A nanobody against a DUF6683 family protein from Halomonas desiderata

The nanobody covers a mostly helical surface of this Halomonas desiderata DUF6683 family protein. Leucine, isoleucine and tyrosine side chains lie among polar and acidic ones, with a short loop alongside. All structures and binding outcomes here are computed predictions, with no affinity measurements behind them.

Target: MASQFDELLRYNQMDPTDLADALTAYTVVMWLVANDRLDGQSDPARLKAVSEQIGPQFRAAPELRSLSPEQRAAEYERVAAMSLYGIAAYTAFEQKGDRSAKAELQAAAQESMQRVGWDLAALDITHRGFKPRR

Starting nanobody: EVQLVESGGGLVQAGGSLRLSCVASGITVSKNTMAWYRQPPGNERDWVATIFQDVTIYADSVKGRFTVSRDNAKNTLYLQMNSLEPEDTATYYCWDLKNKIWGQGTLVTVSS

Co-folded model of the target and the binder:
């Protein structure tokens, strides 16, 4: 799980030793799942823009700065598992035509991000990061 | 027109290896999220692996034995299957997430 997520971070020019980068990648994966965009091409410039936009917010967050090394490792593993699960589950439900299961996955992604202030359905990923969708 | 054509299946003894090919037209294999599935005789299709941004996620039953790769010059997705077991007997399909399209499948039979 974690090694595959490490590869995903490196593919996107992110640092697997940086929890803020892991949280950024997780946020992007949840956005892709929620918006039916896992079928899209990777765009390193757009992903870099998101990382520059939201990464500093994670690094500055007091609740993340106070984590012990053990707590940071546990959070990394959780974020890795949820990201990889989201990708695999989305593709499986799409393949089966299981619209109900897909909708539940998308709702869960949306809900988890809204709790921390992100309305994934209202945002697009642009060359300047997340921006309001028109 | 989008097409996926699987090949490389056949009869192999347990412990053996096969490499399956999925040749694509109308899509770019290196850019798309794709997957391998298999359908054992008389059963539903089972997920085998998904490749997303050159990272492959495997089903537990095949992890460590199967490897997905791409050849961008040939627009081909591969499934390298090692340490084959009779339970791996199935028709194997590649699948493209964007167009939601299958190939015709290629039969793999693993004998004891």
């Amino acid at each position: 799980m974690a090694s595959q997520f490490d590869e995903l971070l490196r593919y996107n020019q992110m640092d697997p030793t940086d929890l803020a980068d892991a949280l950024t990648a997780y946020t992007v994966v949840m956005w892709l799942v929620a918006n039916d965009r896992l079928d899209g091409q990777s765009d390193p410039a757009r992903l870099k823009a998101v990382s520059e936009q939201i990464g500093p917010q994670f690094r500055a967050a007091p609740e993340l700065r106070s984590l012990s090394p053990e707590q940071r490792a546990a959070e990394y593993e959780r974020v890795a598992a949820m990201s990889l699960y989201g990708i695999a589950a989305y593709t499986a439900f799409e393949q089966k035509g299981d619209r109900s299961a897909k909708a539940e996955l998308q709702a869960a992604a949306q809900e988890s991000m809204q709790r921390v202030g992100w309305d994934l359905a209202a945002l697009d990923i642009t060359h300047r990061g997340f921006k309001p969708r028109r | 027109e989008v097409q996926l054509v699987e090949s490389g299946g056949g009869l192999v003894q347990a412990g053996g290896s096969l490499r399956l090919s999925c040749v694509a037209s109308g899509i770019t294999v290196s850019k798309n999220t794709m997957a391998w599935y298999r359908q054992p005789p008389g059963n539903e299709r089972d997920w085998v692996a998904t490749i997303f941004q050159d990272v492959t996620i495997y089903a537990d039953s095949v992890k460590g034995r199967f490897t997905v790769s791409r050849d961008n010059a040939k627009n081909t997705l591969y499934l390298q299957m090692n340490s084959l077991e009779p339970e791996d007997t199935a028709t194997y399909y590649c699948w493209d997430l964007k167009n939601k399209i299958w190939g015709q499948g290629t039969l793999v039979t693993v004998s004891s």

Numbering is sequential along each chain, not by an antibody scheme. Each round makes substitutions in the current lead, initially the starting nanobody.

Round 1. T33L with Q53L is predicted to weaken binding sharply. In the lead, CDR1's T33 hydrogen-bonds to the backbone of target L38, while CDR2's Q53 bonds to target N12 and rests against L8 and Y11. The variant has no reliable pose. Leucine side chains can make neither bond, a plausible cause, though the two effects cannot be separated.

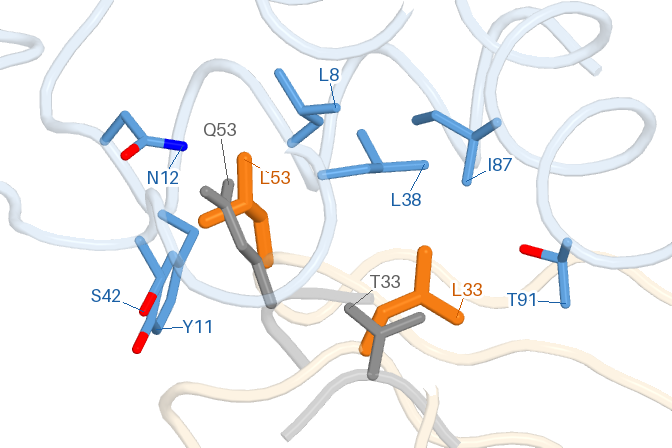
T33L and Q53L near target L8, Y11, N12 and L38, with old side chains gray, new ones orange and target residues blue. These views use one predicted model apiece and draw its polar contacts as dashes; the text counts only contacts that most of the models share.

Round 2. N32D leaves predicted affinity about level and is not kept. This CDR1 position goes from no stable contact to merely grazing target Q41. In the framework, Y37 gains packing and a backbone hydrogen bond at target A92, while W102 loses target Q95.

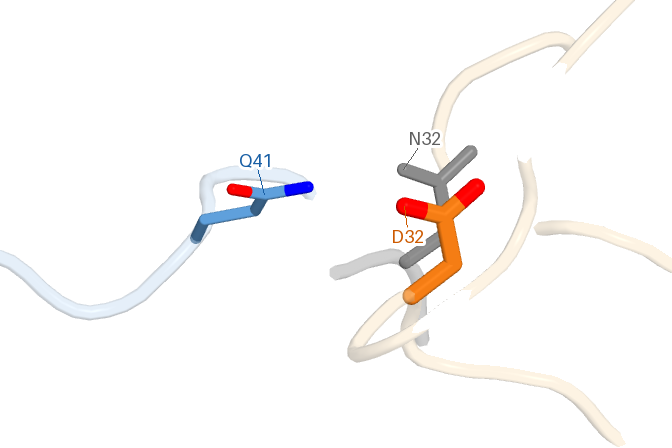
N32D beside target Q41.

Round 3. With T28I, predicted binding is essentially unchanged, and the lead stays. Neither side chain at this CDR1 position holds a contact with the target, so the extra hydrophobic surface presumably has nothing to cover.

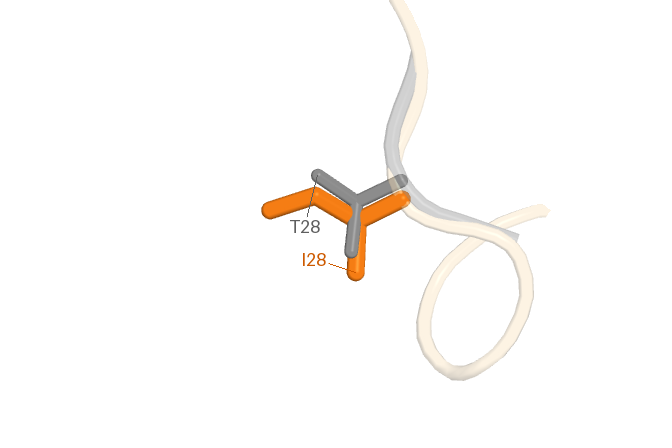
T28I, with no target residue close enough to show.

Round 4. F52I with Y58D, both in CDR2, underperforms badly in silico. The lead's F52 sits against a hydrophobic cluster of target L8, L32, L38 and I87, whereas its Y58 only brushes target Q4. The variant cannot be placed with confidence. Isoleucine may fill the cluster less well than a flat ring, but the new charge could also contribute.

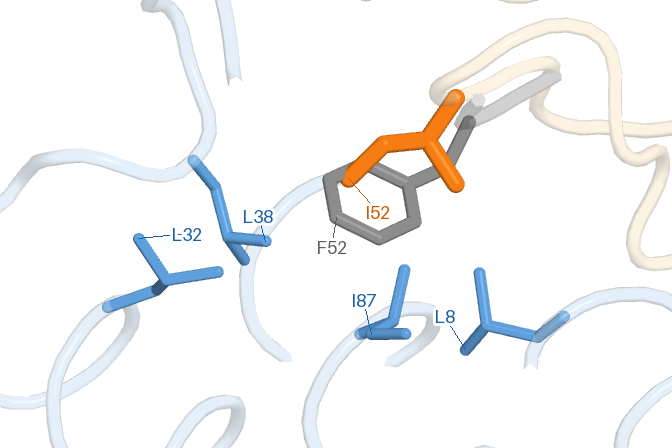
F52I among target L8, L32, L38 and I87.

Round 5. Under F52Y and I57F, predicted affinity falls steeply. Tyrosine brings a hydroxyl to the hydrophobic cluster, and phenylalanine enlarges a CDR2 side chain that lay against target L84 and I87. No dependable pose emerges; a buried polar group or crowding could be responsible.

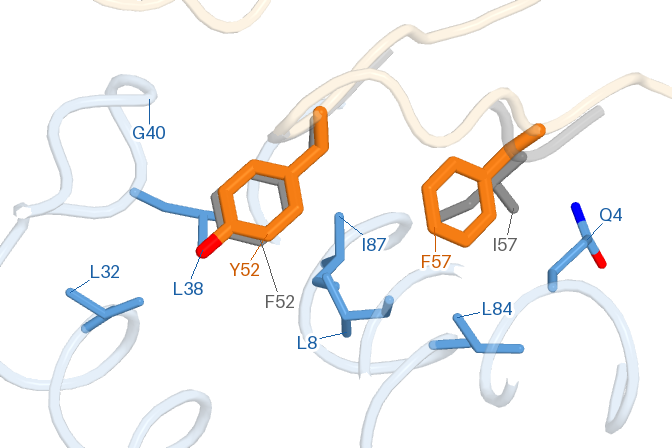
F52Y and I57F near target L8, L32, L38, L84 and I87.

Round 6. F52Y with K98L is predicted to diminish binding greatly. CDR3's K98 had lain against target D39, and leucine removes a positive charge beside that acid. The pose is again uncertain. Sharing F52Y with round 5 casts suspicion on the hydroxyl without isolating it.

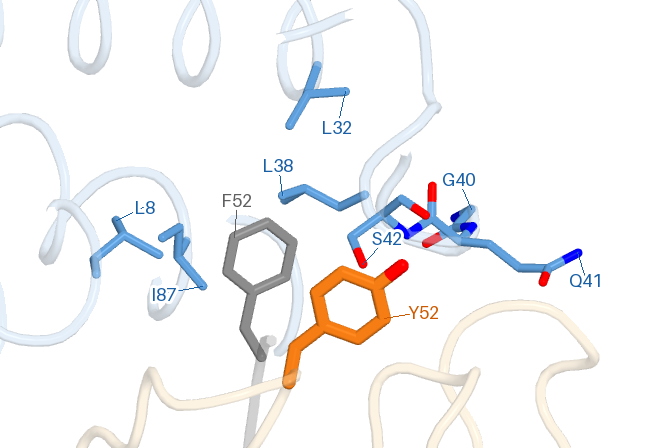
F52Y, overlaid on the earlier design's pose, near target L8, L32, L38 and I87.

Round 7. T50L with L97F underperforms by a wide margin in silico. In the lead, CDR2's T50 hydrogen-bonds to target T91, and CDR3's L97 nestles among target L38, D39, Y90, T91 and E94. Both replacements are bulkier and may not fit, though the model offers no trustworthy pose to check.

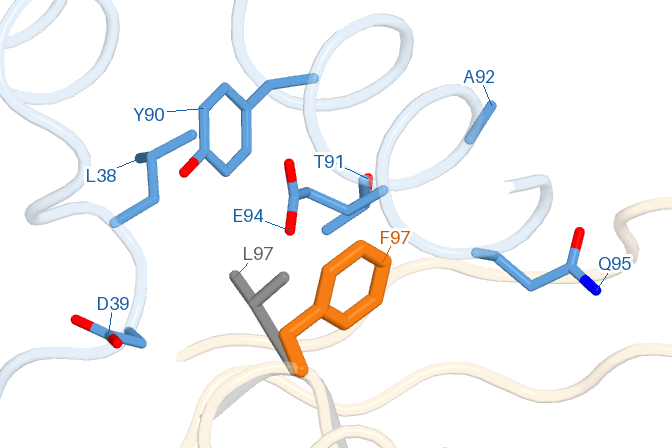
L97F, overlaid on the earlier design's pose, near target L38, D39, Y90, T91 and E94.

Round 8. F52L and L97D together bring a large fall in predicted affinity. The first removes the ring from the hydrophobic cluster, and the second puts an acid where leucine touched target D39 and E94. No convincing pose remains, and both poorer packing and repulsion are plausible.

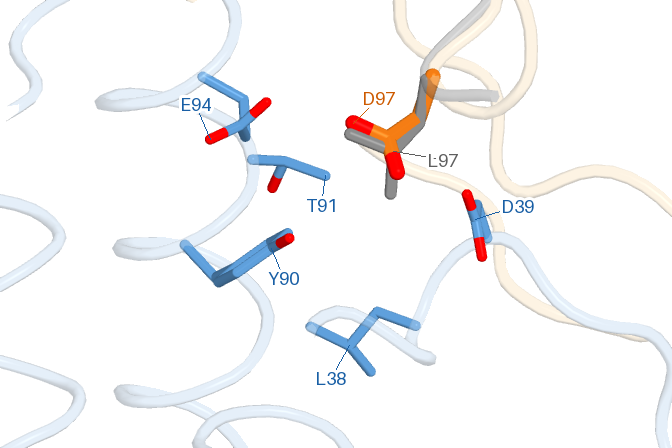
L97D, overlaid on the earlier design's pose, near target L38, D39, Y90 and E94.

Round 9. L97I is predicted to weaken binding. Isoleucine keeps contact with target D39, Y90, T91 and E94 but loses L38. Since the two side chains are isomers, shape probably matters here, with leucine's more distant branch reaching further.

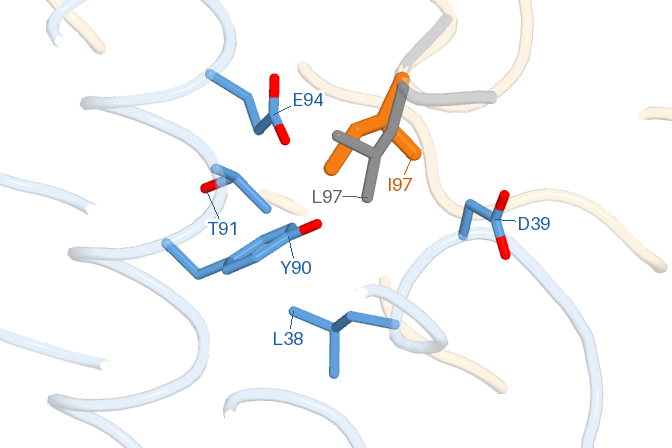
L97I among target L38, D39, Y90, T91 and E94.

Round 10. V55A outperforms the current lead in silico and replaces it. This CDR2 valine touched target Q4, E7 and L8; alanine keeps only Q4, and binder T50 loses its hydrogen bond to target T91. These losses do not explain the gain, although a smaller residue might let the loop settle more easily.

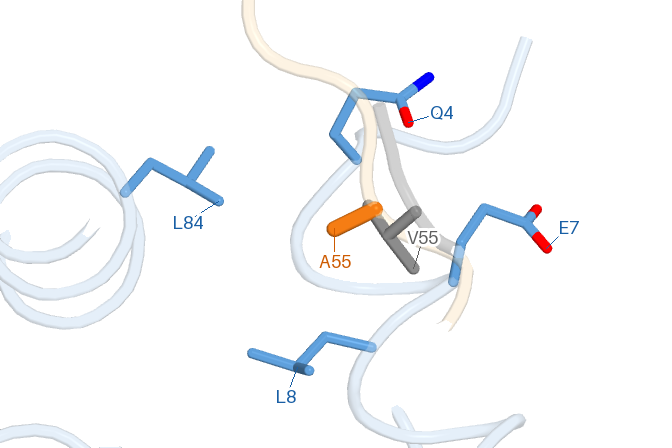
V55A near target Q4, E7 and L8.

Round 11. T56N is predicted to diminish binding severely. In CDR2, T56 hydrogen-bonds to target Q4 through both backbone and side chain. Asparagine retains only the backbone bond, while binder T50 regains its bond to target T91. So modest an exchange hardly accounts for the size of the drop.

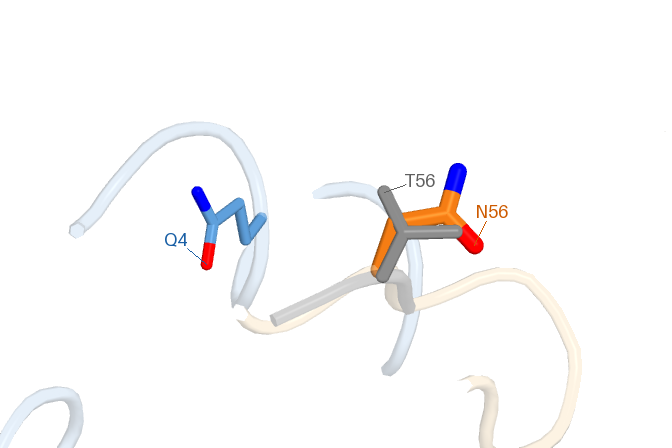
T56N beside target Q4.

Round 12. With K31Q and A35Y, both in CDR1, predicted affinity falls a long way. The lead's K31 rests on target Q41, and its A35 scarcely reaches target T91. The variant's placement is unreliable. Tyrosine may be too large for alanine's space, but it is not tested alone.

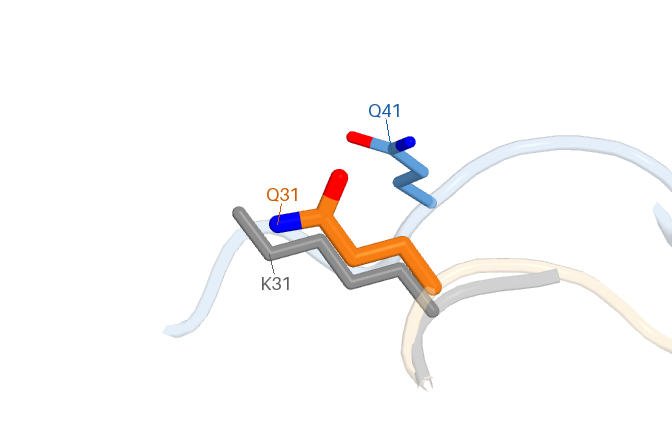
K31Q, overlaid on the earlier design's pose, beside target Q41.

Round 13. A55T with T56V underperforms in silico. T55 keeps target Q4 and adds packing and a backbone hydrogen bond at L8, and binder T50 again bonds to target T91. V56, however, loses both bonds to target Q4. That loss, or renewed branching at binder position 55, may outweigh the additions.

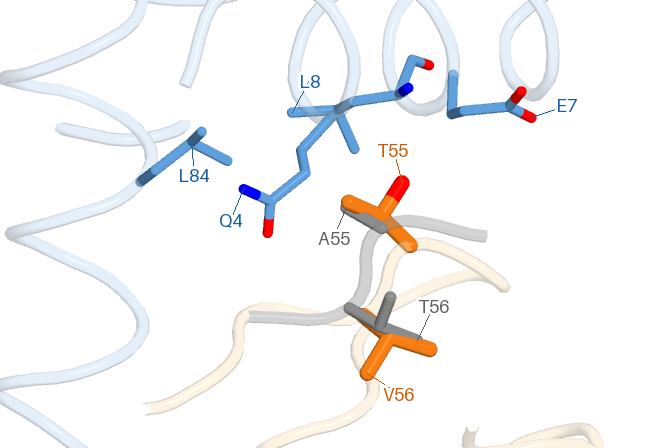
A55T and T56V near target Q4, E7 and L8.

Round 14. N32D with T56G is predicted to boost binding, and the pair joins V55A in the lead. Where N32 had no lasting contact, D32 lies along target G40, Q41 and S42, bonding to both the backbone and side chain of S42. G56 keeps only the backbone bond to target Q4. Binder T33 gains target T91, while binder I57 loses target I87. N32D was neutral in round 2, so its new contacts may depend on the smaller CDR2 residues.

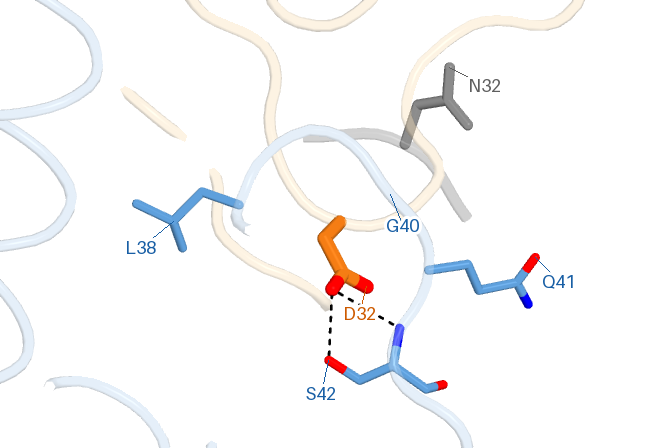
N32D near target L38, G40, Q41 and S42.

Round 15. G56S with L97D is predicted to weaken binding drastically. The lead's G56 bonds to target Q4, and its L97 contacts target L38, D39, Y90 and E94; the variant has no credible pose. As in round 8, repulsion from the two target acids is a reasonable suspect, though serine's part is unknown.

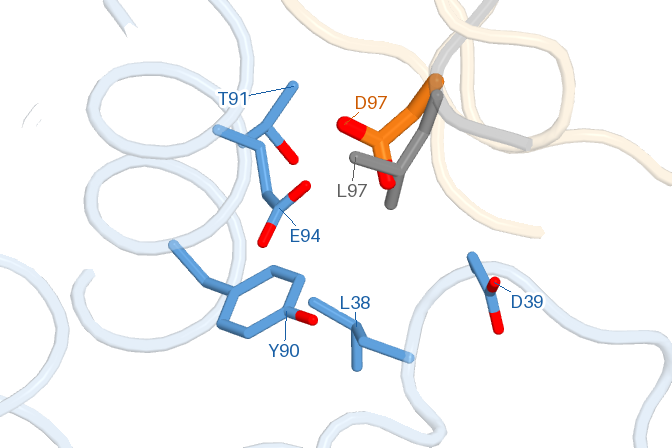
L97D near target L38, D39, Y90 and E94.

Round 16. With K31T and D54N, predicted affinity rises, and both are kept. T31 trades lysine's packing on target Q41 for light contact with D39, G40 and Q41. In CDR2, N54 retains target Y11 and adds packing and a backbone hydrogen bond at E7, while binder Q53 picks up target L8. Removing a negative charge beside target E7 may help, but neither substitution is isolated.

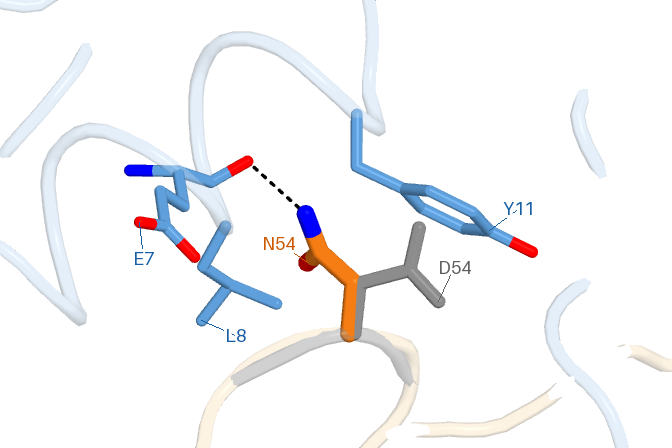
D54N near target E7, L8 and Y11.

The round 16 design is the best overall. It carries K31T, N32D, D54N, V55A and T56G, has a confidently modelled interface, and far outperforms the start in silico.

Final nanobody: EVQLVESGGGLVQAGGSLRLSCVASGITVSTDTMAWYRQPPGNERDWVATIFQNAGIYADSVKGRFTVSRDNAKNTLYLQMNSLEPEDTATYYCWDLKNKIWGQGTLVTVSS

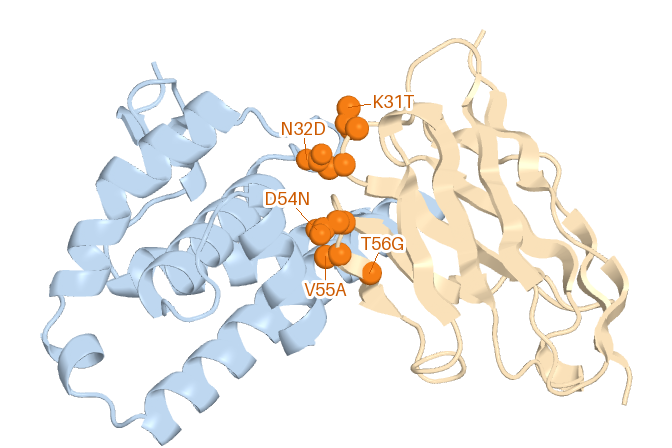
The final complex, with the target pale blue, the binder pale orange and side chains that differ from the start as orange spheres.

The predictions favor keeping two hydrophobic anchors: binder F52 against target L8, L32, L38 and I87, and binder L97 between target L38 and Y90. Every variant altering either loses ground, although only L97I is tested alone. In the final model, binder W47, T50, I57 and W95 cover the target helix from L84 to Q95, and binder K100 forms a salt bridge with target E94.

Around that core, the models favor polar partners: binder D32 for target G40 and S42, T33 for the target L38 backbone, Q53 for target N12 and S42, and a neutral N54 beside target E7. Small residues do best at binder positions 55 and 56, with the backbone bond to target Q4 preserved. The predictions disfavor asparagine at binder position 56 and, on the weaker evidence of paired substitutions, an acid at 97, a hydroxyl on the ring at 52, and added bulk at 35, 50, 57 or 97.